# Side-chain substitutions in a minibinder against a fibrinogen C-terminal domain

A tryptophan in a loop of the target, a fibrinogen C-terminal domain-containing protein from Metazoa, met two helices of the 76-residue starting minibinder. None of these binders was made or assayed, and all structures and binding effects were computed.

Target sequence: MTTDGGGWTVFQRRKDGSVDFYLNWQQYKTGFGNLNGEFWLGNDYIHRLTARTPSSLRVEIEHWDGTQIYAKYGSFSVGDESDKYRLRVGGYSGTAGDSLAWHNNWAFTTKDRDNDGHRGNCAVERTGAWWYYHCAESNLNGKYLGNIVKAGGLEWQKYKSDYQSFKASEMKLRPQNHK

Starting binder: QNNEKEVEMIIENLRNPIDVAREKYEKLSPEDRKAYVLELMEMFSDFIEKKGPDFSPKQLLRIRKAYIEDMAKKLQ

In silico complex, binder last:
Amino acid sequence: MTTDGGGWTVFQRRKDGSVDFYLNWQQYKTGFGNLNGEFWLGNDYIHRLTARTPSSLRVEIEHWDGTQIYAKYGSFSVGDESDKYRLRVGGYSGTAGDSLAWHNNWAFTTKDRDNDGHRGNCAVERTGAWWYYHCAESNLNGKYLGNIVKAGGLEWQKYKSDYQSFKASEMKLRPQNHK
Amino acid sequence: QNNEKEVEMIIENLRNPIDVAREKYEKLSPEDRKAYVLELMEMFSDFIEKKGPDFSPKQLLRIRKAYIEDMAKKLQ
Repeated sequence: MTTDGGGWTVFQRRKDGSVDFYLNWQQYKTGFGNLNGEFWLGNDYIHRLTARTPSSLRVEIEHWDGTQIYAKYGSFSVGDESDKYRLRVGGYSGTAGDSLAWHNNWAFTTKDRDNDGHRGNCAVERTGAWWYYHCAESNLNGKYLGNIVKAGGLEWQKYKSDYQSFKASEMKLRPQNHK
Repeated sequence: QNNEKEVEMIIENLRNPIDVAREKYEKLSPEDRKAYVLELMEMFSDFIEKKGPDFSPKQLLRIRKAYIEDMAKKLQ
């Protein structure tokens, strides 16, 4: 991974809808998909990597018109399972807008494990799994809806203040002291 | 079991949606600001309804007080 000086470990990729991301807690805990295609690395692995060494996050998103946008966070971690893989991010920069700020400090929620702040289950409503509160300003593990504006897809709402479902995404982490 | 630790974490975490909301709030008209504050209060009510059974009435009062004080400070 050579983007932005290299050293990135990819833990999420979307590109073609070949893998179902509307999955349960156990699947998100252990990981799923294909490392050469669409996948989620696993919440246990993401926790382990970010707990071992202070880490940065980079999110890359591609629109259907070919536009590529990014969000970078100088600090990134998720808690362990007893902390429900709680998201911690800080130090935003980038072109995409900050659609993780709303999710900062919230637990991970899946369709079968509801840890959000909403009366209903946000994972069911947004057809995905994320650090939902009420519910989301981003939803990159959403259903692969294609090029439409509709809630429940691959959302990054701060980009244009809408529910545009994007074409592709990658989420990746690396040590903060990377050279 | 560490319910008091969870109360303090919740109070801290609830500052975050108010911080995010402040940026939008400051750009809204006075009329739209009132509607937005109602939305934030409705989201908080949902949160309390969902998490409330896990906490004592005193703990819920602490959470509510902290949230309302933070809103009053940040969303004038």

Binder helix 1 lay along that tryptophan, Trp106, and the target's Trp102 and Tyr133. Helix 2 reached the target's His134 and a charged loop running from Asp114 to Gly120. In each round, substitutions were made in the parent sequence, the best design up to that point, and the variant was compared with it.

## Helix 2 and the charged loop

Round 1 combined Asp46→Asn, Phe47→Val and Lys50→Glu. Scoring against the target placed the variant far below the parent in predicted binding. In the parent, Asp46 formed a salt bridge with the target's Arg119, Phe47 rested against Trp106, and Lys50 paired with Asp114 and Asp116. The variant could not be positioned reliably. Neutralizing one charge, reversing another and removing an aromatic ring could each have contributed.

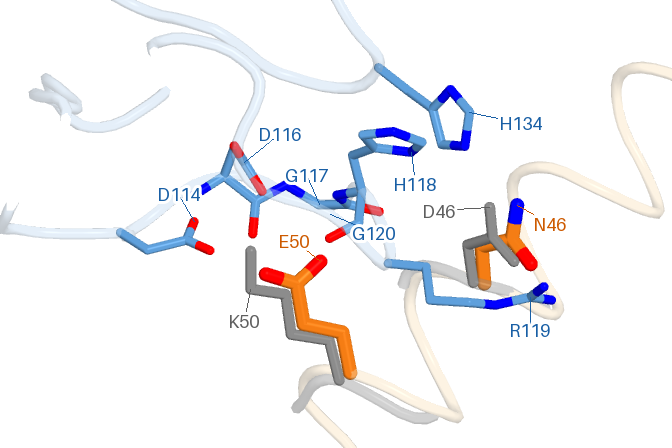
Lys50→Glu and Asp46→Asn are overlaid on the parent's pose near target Asp114, Asp116 and Arg119, with old side chains gray, new ones orange and target residues blue. Here and below, any dashes link polar atoms that lie close in one sampled model; some don't hold up in repeat predictions, and the text doesn't count them.

Round 2 tested Asp46→Leu. Due to this substitution, the predicted interaction was severely undermined, and no dependable binding mode emerged. Aspartate had contacted the target's Arg119 and His134, making a salt bridge to the first and a hydrogen bond to the second. Leucine is of similar size but can form neither, which suggested that the position needed its polar chemistry.

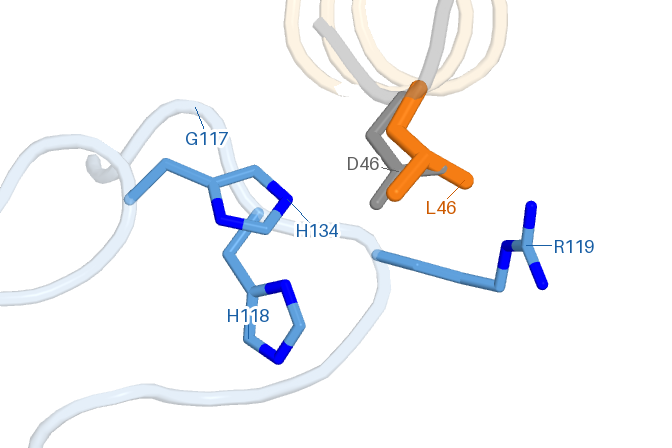
Asp46→Leu is overlaid on the parent's pose beside target Arg119 and His134.

## The aromatic patch and the wider helical surface

Round 3 introduced Asn13→Tyr, Leu14→Phe and Asn16→Gln in helix 1. These probably left the binder holding the target far less tightly, according to the prediction. Asn13 had hydrogen-bonded to the backbone of target Asn105, Leu14 had leaned on Trp106, and Asn16 had bonded to the backbone of Ala101 and Asn104. The variant's placement was uncertain. Every replacement was larger, so crowding was a plausible cause.

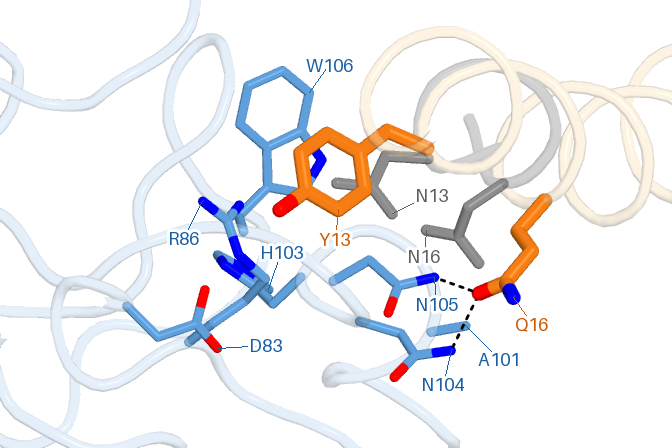
Asn13→Tyr and Asn16→Gln are shown with target Ala101, Asn104, Asn105 and Trp106.

Round 4 made Leu38→Lys in helix 2. Taken on its own, it appeared to favor predicted binding, and the variant became the parent. Neither leucine nor lysine made lasting contact with the target. Farther along the binder, Lys50 gained a hydrogen bond to the backbone of target Asp116, while Lys51 lost one to that of Asn115. These small shifts did not explain the improvement.

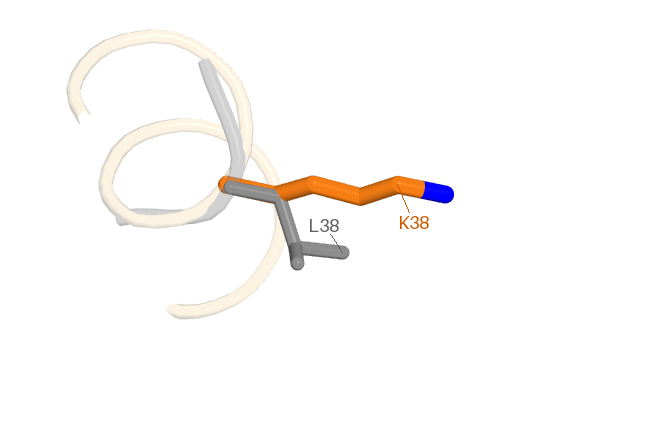
Leu38→Lys is shown with no target residue near enough to be drawn.

Round 5 combined Glu4→Asp, Asn13→Gly and Pro17→Val. Scoring placed the variant above the parent in predicted binding, and all three were carried forward. Position 4 stayed off the interface. Glycine gave up the asparagine's hydrogen bond and only grazed target Asn104, Asn105 and Trp106, while valine kept proline's contacts with Trp102, Trp106 and Tyr133.

Elsewhere, the binder's Met9 backbone and Glu12 gained hydrogen bonds to target Asn105, and Glu12 paired with Arg88, although Asn16 lost bonds to the backbone of Ala101 and Trp102. Removing a side chain at position 13 and a helix-distorting proline at 17 may have let helix 1 settle differently, but no substitution was isolated.

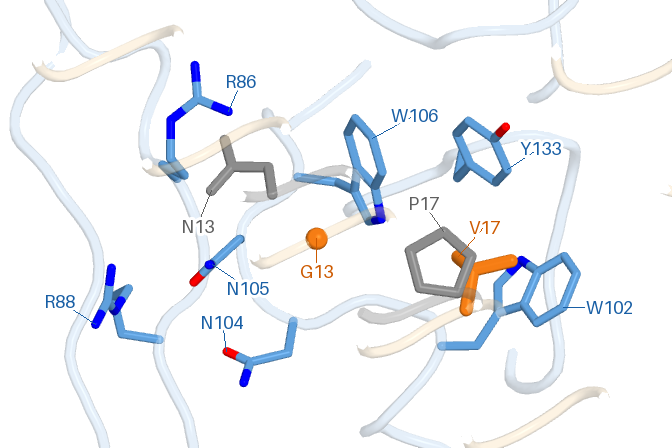
Pro17→Val and Asn13→Gly are shown with target Trp102, Asn105, Trp106 and Tyr133.

## The polar margins of the site

Round 6 introduced Met9→Gln, Val20→Ile and Lys50→Leu. Due to this combination, the modelled interaction was greatly weakened, leaving no trustworthy placement. Met9 had lain against target Arg86, and Val20 against Ala101 and Trp102. Lys50 had supplemented its salt bridges with hydrogen bonds to the backbone of Asp116, His118 and Gly120. Leucine lacks the ammonium group behind those bonds, a likely cost, though the other substitutions may also have mattered.

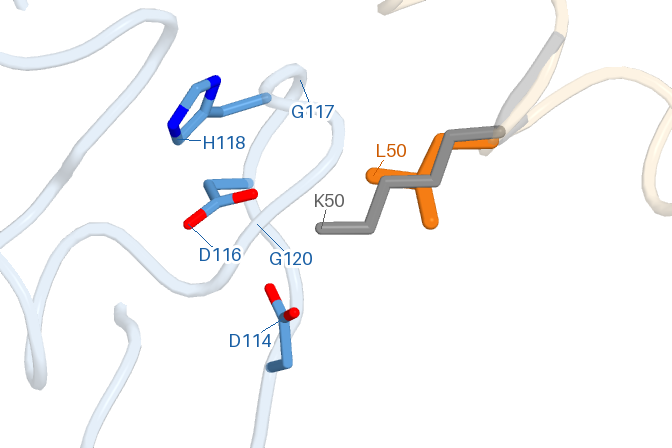
Lys50→Leu is overlaid on the parent's pose near target Asp114, Asp116, His118 and Gly120.

Round 7 paired Met9→Asn with Lys51→His. The pair probably left the binder gripping the target more tightly, as modelled, and both entered the parent sequence. Asn9 kept methionine's contact with target Arg86 and its backbone bond to Asn105, and added a hydrogen bond to Arg88. Lys51 had sat near the like-charged target Lys84 and bonded to the Asn115 backbone. His51 instead rested on Asn115 and bonded to the Asp116 backbone.

The binder's Gly13 also gained a backbone hydrogen bond to Trp106, although Glu12 lost its bonds to Arg88 and Asn105, and Glu6 came near the like-charged Asp83. An amide suited to arginine and a mostly neutral ring that eased repulsion were both plausible contributors.

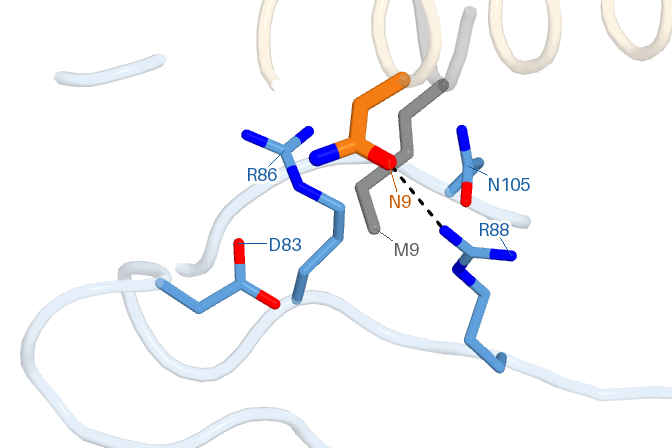
Met9→Asn is shown with target Asp83, Arg86, Arg88 and Asn105.

Round 8 made Lys50→Tyr and His51→Tyr. Taken together, they appeared to disfavor predicted binding. Tyr50 lay against target Arg119, without lysine's salt bridges to Asp114 and Asp116 or its bonds to the loop backbone. Tyr51 bonded to the backbone of Asn115 and Asp116 and touched Gly117. The binder's Asp46 gained hydrogen bonds to His118 and Arg119, but Phe47 lost its backbone bond to Gly117. The new contacts apparently did not make up for those lost.

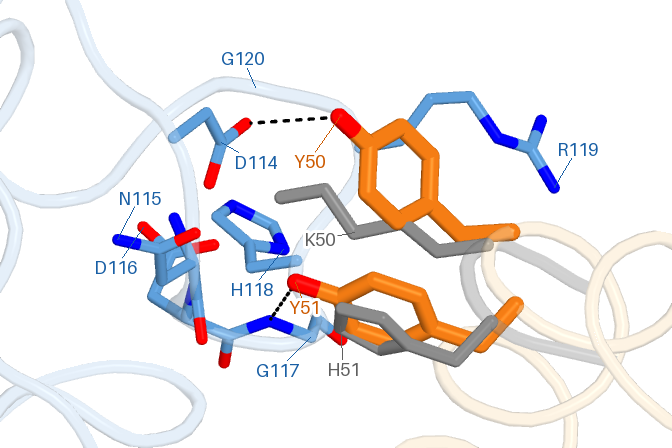
Lys50→Tyr and His51→Tyr are shown along the target loop from Asp114 to Gly120.

Round 9 combined Asp46→Tyr and Lys50→Ser. Scoring put the variant far beneath the parent in predicted binding, and its position on the target was unresolved. Tyrosine could not replace aspartate's charge beside target Arg119, and serine was uncharged and probably too short to reach Asp114 and Asp116. The result agreed with rounds 1 and 2 in pointing to charge complementarity at this loop.

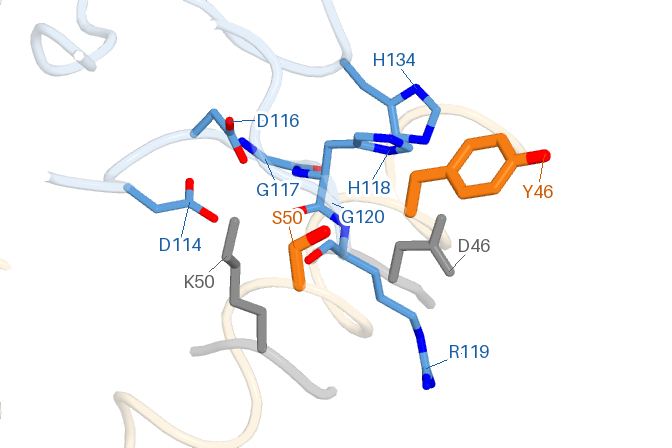
Lys50→Ser and Asp46→Tyr are shown with target Asp114, Asp116, Arg119 and His134.

## The hydrophobic center and its borders

Round 10 introduced Val17→Ile, Phe44→Asp and Lys50→Tyr. Due to these substitutions, the computed interaction was sharply undermined. Ile17 kept valine's aromatic partners, whereas Asp44 lost phenylalanine's faint contact with target Tyr133. Tyr50 offered a hydrogen bond to Asp114 in place of lysine's network, and Phe47's backbone bond to Gly117 disappeared. Beyond the lost lysine, a charge at formerly hydrophobic position 44 may have unsettled the binder's own core.

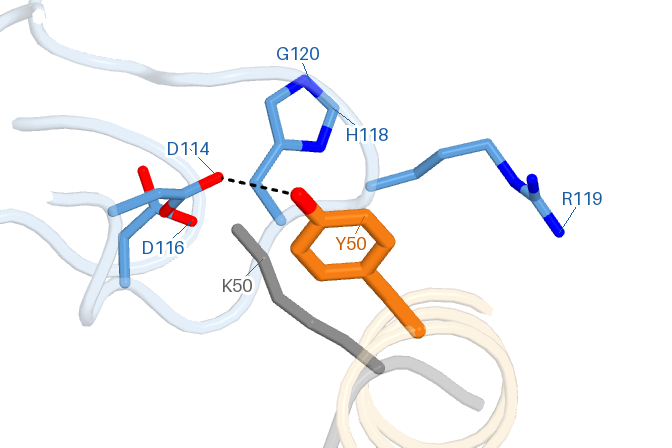
Lys50→Tyr is shown with target Asp114, Asp116, His118, Arg119 and Gly120.

Round 11 made Val17→Trp, Val20→Tyr and Phe44→Trp. The prediction was that these probably left the binder attached far less tightly. Trp17 still met target Trp102, Trp106 and Tyr133, Tyr20 added a hydrogen bond to Glu137, and Trp44 made no persistent target contact. Binder Asn9 gained a bond to Asp83, but the backbone bonds from Asn9 to Asn105 and Gly13 to Trp106 were lost, as was Leu14's contact with Tyr133. The larger rings may have displaced helix 1.

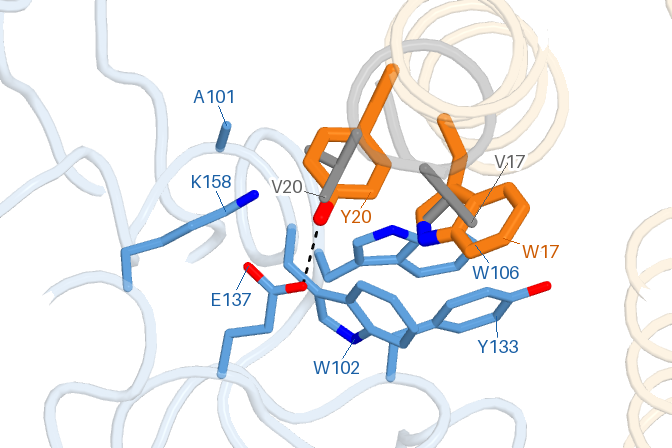
Val20→Tyr and Val17→Trp are shown with target Trp102, Trp106, Tyr133 and Glu137.

Round 12 paired Val20→Gln with Lys50→Tyr. As a pair, they appeared to disfavor predicted binding strongly. Gln20 still touched target Ala101 and Trp102, but brought a polar group to that nonpolar surface. Tyr50 again lay against Arg119 without lysine's salt bridges. New hydrogen bonds formed elsewhere, yet binder Glu23 lost its salt bridge to Lys158, Asn9 its backbone bond to Asn105, and Asp46 its packing with His134. Either substitution could have been costly.

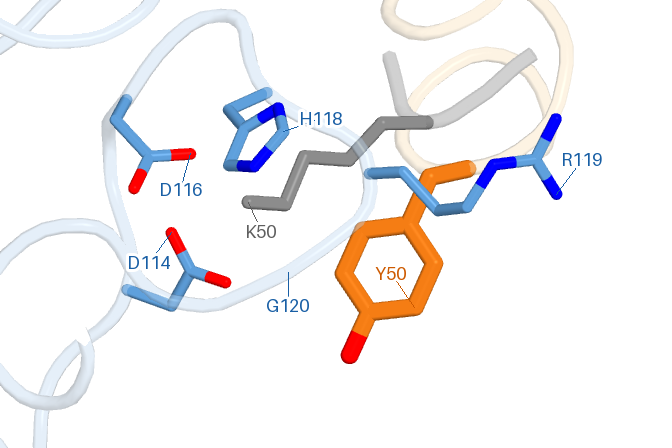
Lys50→Tyr is shown beside target Asp114, Asp116 and Arg119.

Round 13 combined Glu8→Lys, Val20→Ala and Met43→Phe. Scoring ranked the variant far below the parent in predicted binding, with no credible arrangement of the complex. Glu8 had only brushed target Asn105, whereas Val20 had covered Ala101 and Trp102, and Met43 had lain against Trp102 and His134. Alanine may have left a gap, and a rigid ring may have fitted less well than flexible methionine.

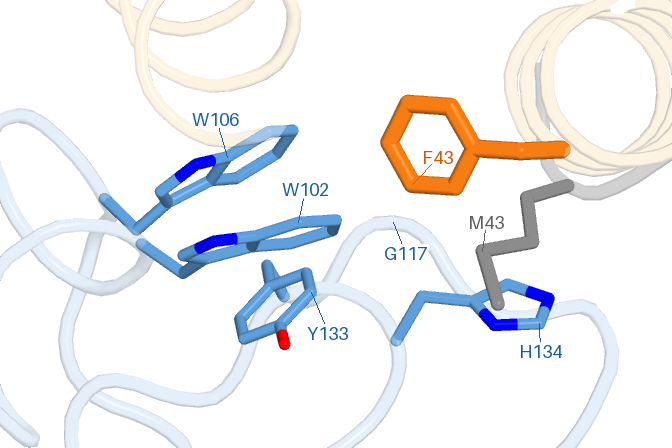
Met43→Phe is shown with target Trp102, Trp106, Tyr133 and His134.

## Helix 1 from the arginines to the tryptophans

Round 14 introduced Asn9→His, Ile10→Leu and Val17→Leu. Due to this set, the predicted interaction was much weakened. His9 made only marginal contact with target Arg88, losing asparagine's hydrogen bonds and its contact with Arg86. Leu10 engaged Trp106 more fully than isoleucine had, and Leu17 kept valine's partners. Binder Glu6 also lost its salt bridge to Arg86. The losses clustered around position 9, suggesting, without proving, that histidine fitted poorly there.

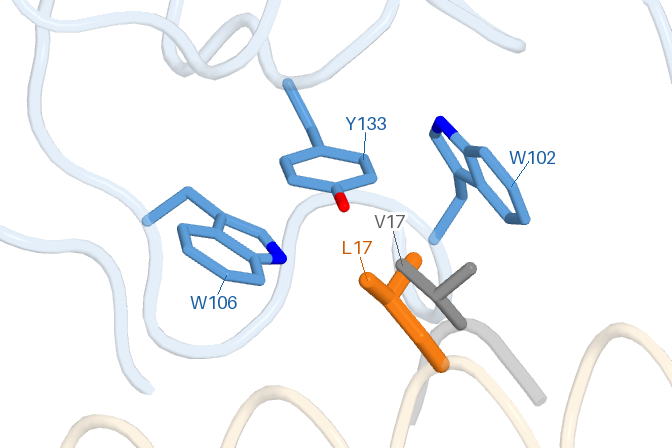
Val17→Leu is shown with target Trp102, Trp106 and Tyr133.

Round 15 made Glu6→Asp and Glu12→Gln. These probably left the binder holding the target about as tightly, by prediction, and the parent was retained. The shorter Asp6 lost the salt bridge to target Arg86 and remained near Asp83. Gln12 lay against Asn105 as glutamate had, while binder Asn9 lost its backbone bond to that residue. The lost contacts seemed dispensable in this setting, unless the substitutions offset each other.

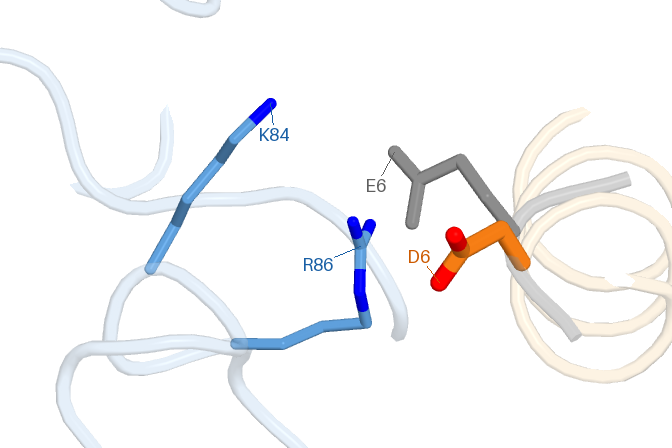
Glu6→Asp is shown with target Lys84 and Arg86.

Round 16 tested Val20→Leu. Taken on its own, it appeared to disfavor modelled binding. Leucine touched the same target residues, Ala101 and Trp102. Binder Glu12 regained its salt bridge to Arg88 and Asn16 its bond to Ala101, but the backbone bonds of Asn9 and Gly13 and Leu14's contact with Tyr133 were lost, as in round 11. A longer side chain may have shifted the helix.

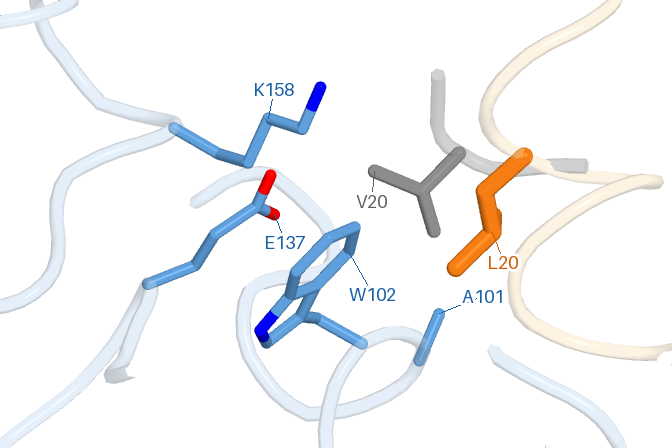
Val20→Leu is shown with target Ala101, Trp102, Glu137 and Lys158.

Round 17 combined Glu8→Ala, Leu14→Val and Val17→Ala. Scoring placed the variant below the parent in predicted binding. Ala8 lost a slight contact with target Asn105, Val14 no longer reached Tyr133, and Ala17 no longer reached Trp106. Binder Gly13 and Asn16 lost hydrogen bonds to Trp106 and Asn104, and Phe47 lost contact with Tyr133. The smaller side chains probably underfilled the aromatic patch.

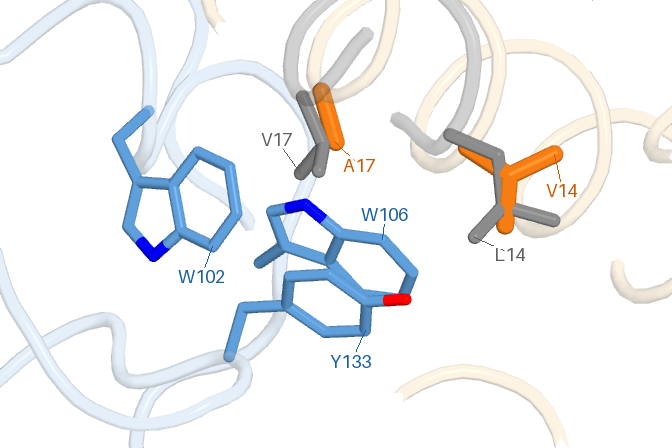
Val17→Ala and Leu14→Val are shown with target Trp102, Trp106 and Tyr133.

## The complete interface

The best design was that of round 7, carrying Glu4→Asp, Met9→Asn, Asn13→Gly, Pro17→Val, Leu38→Lys and Lys51→His. Its predicted binding was far better than that of the starting binder, and its interface was modelled with confidence.

Final binder: QNNDKEVENIIEGLRNVIDVAREKYEKLSPEDRKAYVKELMEMFSDFIEKHGPDFSPKQLLRIRKAYIEDMAKKLQ

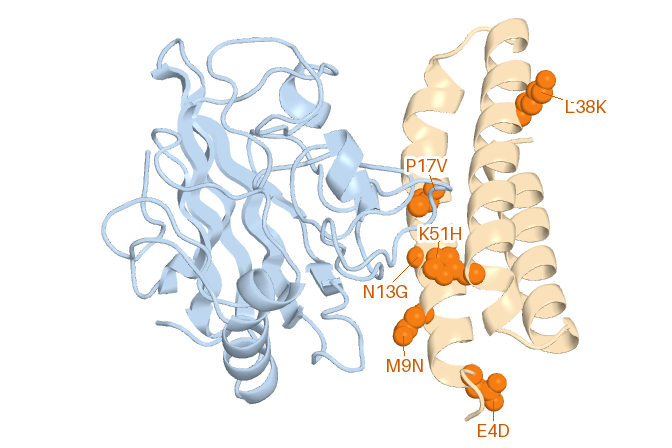
The final complex is shown with the target pale blue, the binder pale orange and side chains that differ from the start as orange spheres.

The predictions favored a close hydrophobic fit over the target's Trp102, Trp106 and Tyr133, supplied by binder Leu14, Val17, Val20, Met43 and Phe47. Compact valines were preferred at 17 and 20, where variants with larger or smaller replacements all fell behind, although only Val20→Leu was tested alone. Along the rest of helix 1, the favored design had glycine at 13, close to Trp106, and short amides at 9 and 16, bonding to Arg88 and Asn104.

At the charged loop, the predictions favored an acid at binder position 46 for Arg119 and His134, a lysine at 50 for Asp114 and Asp116, and a histidine at 51. The evidence was most direct for Asp46, since Lys50 was only replaced in combination. Peripheral positions 6 and 12 tolerated conservative changes. The predictions argued against removing either charge at 46 or 50, and against adding bulk or leaving gaps over the aromatic patch.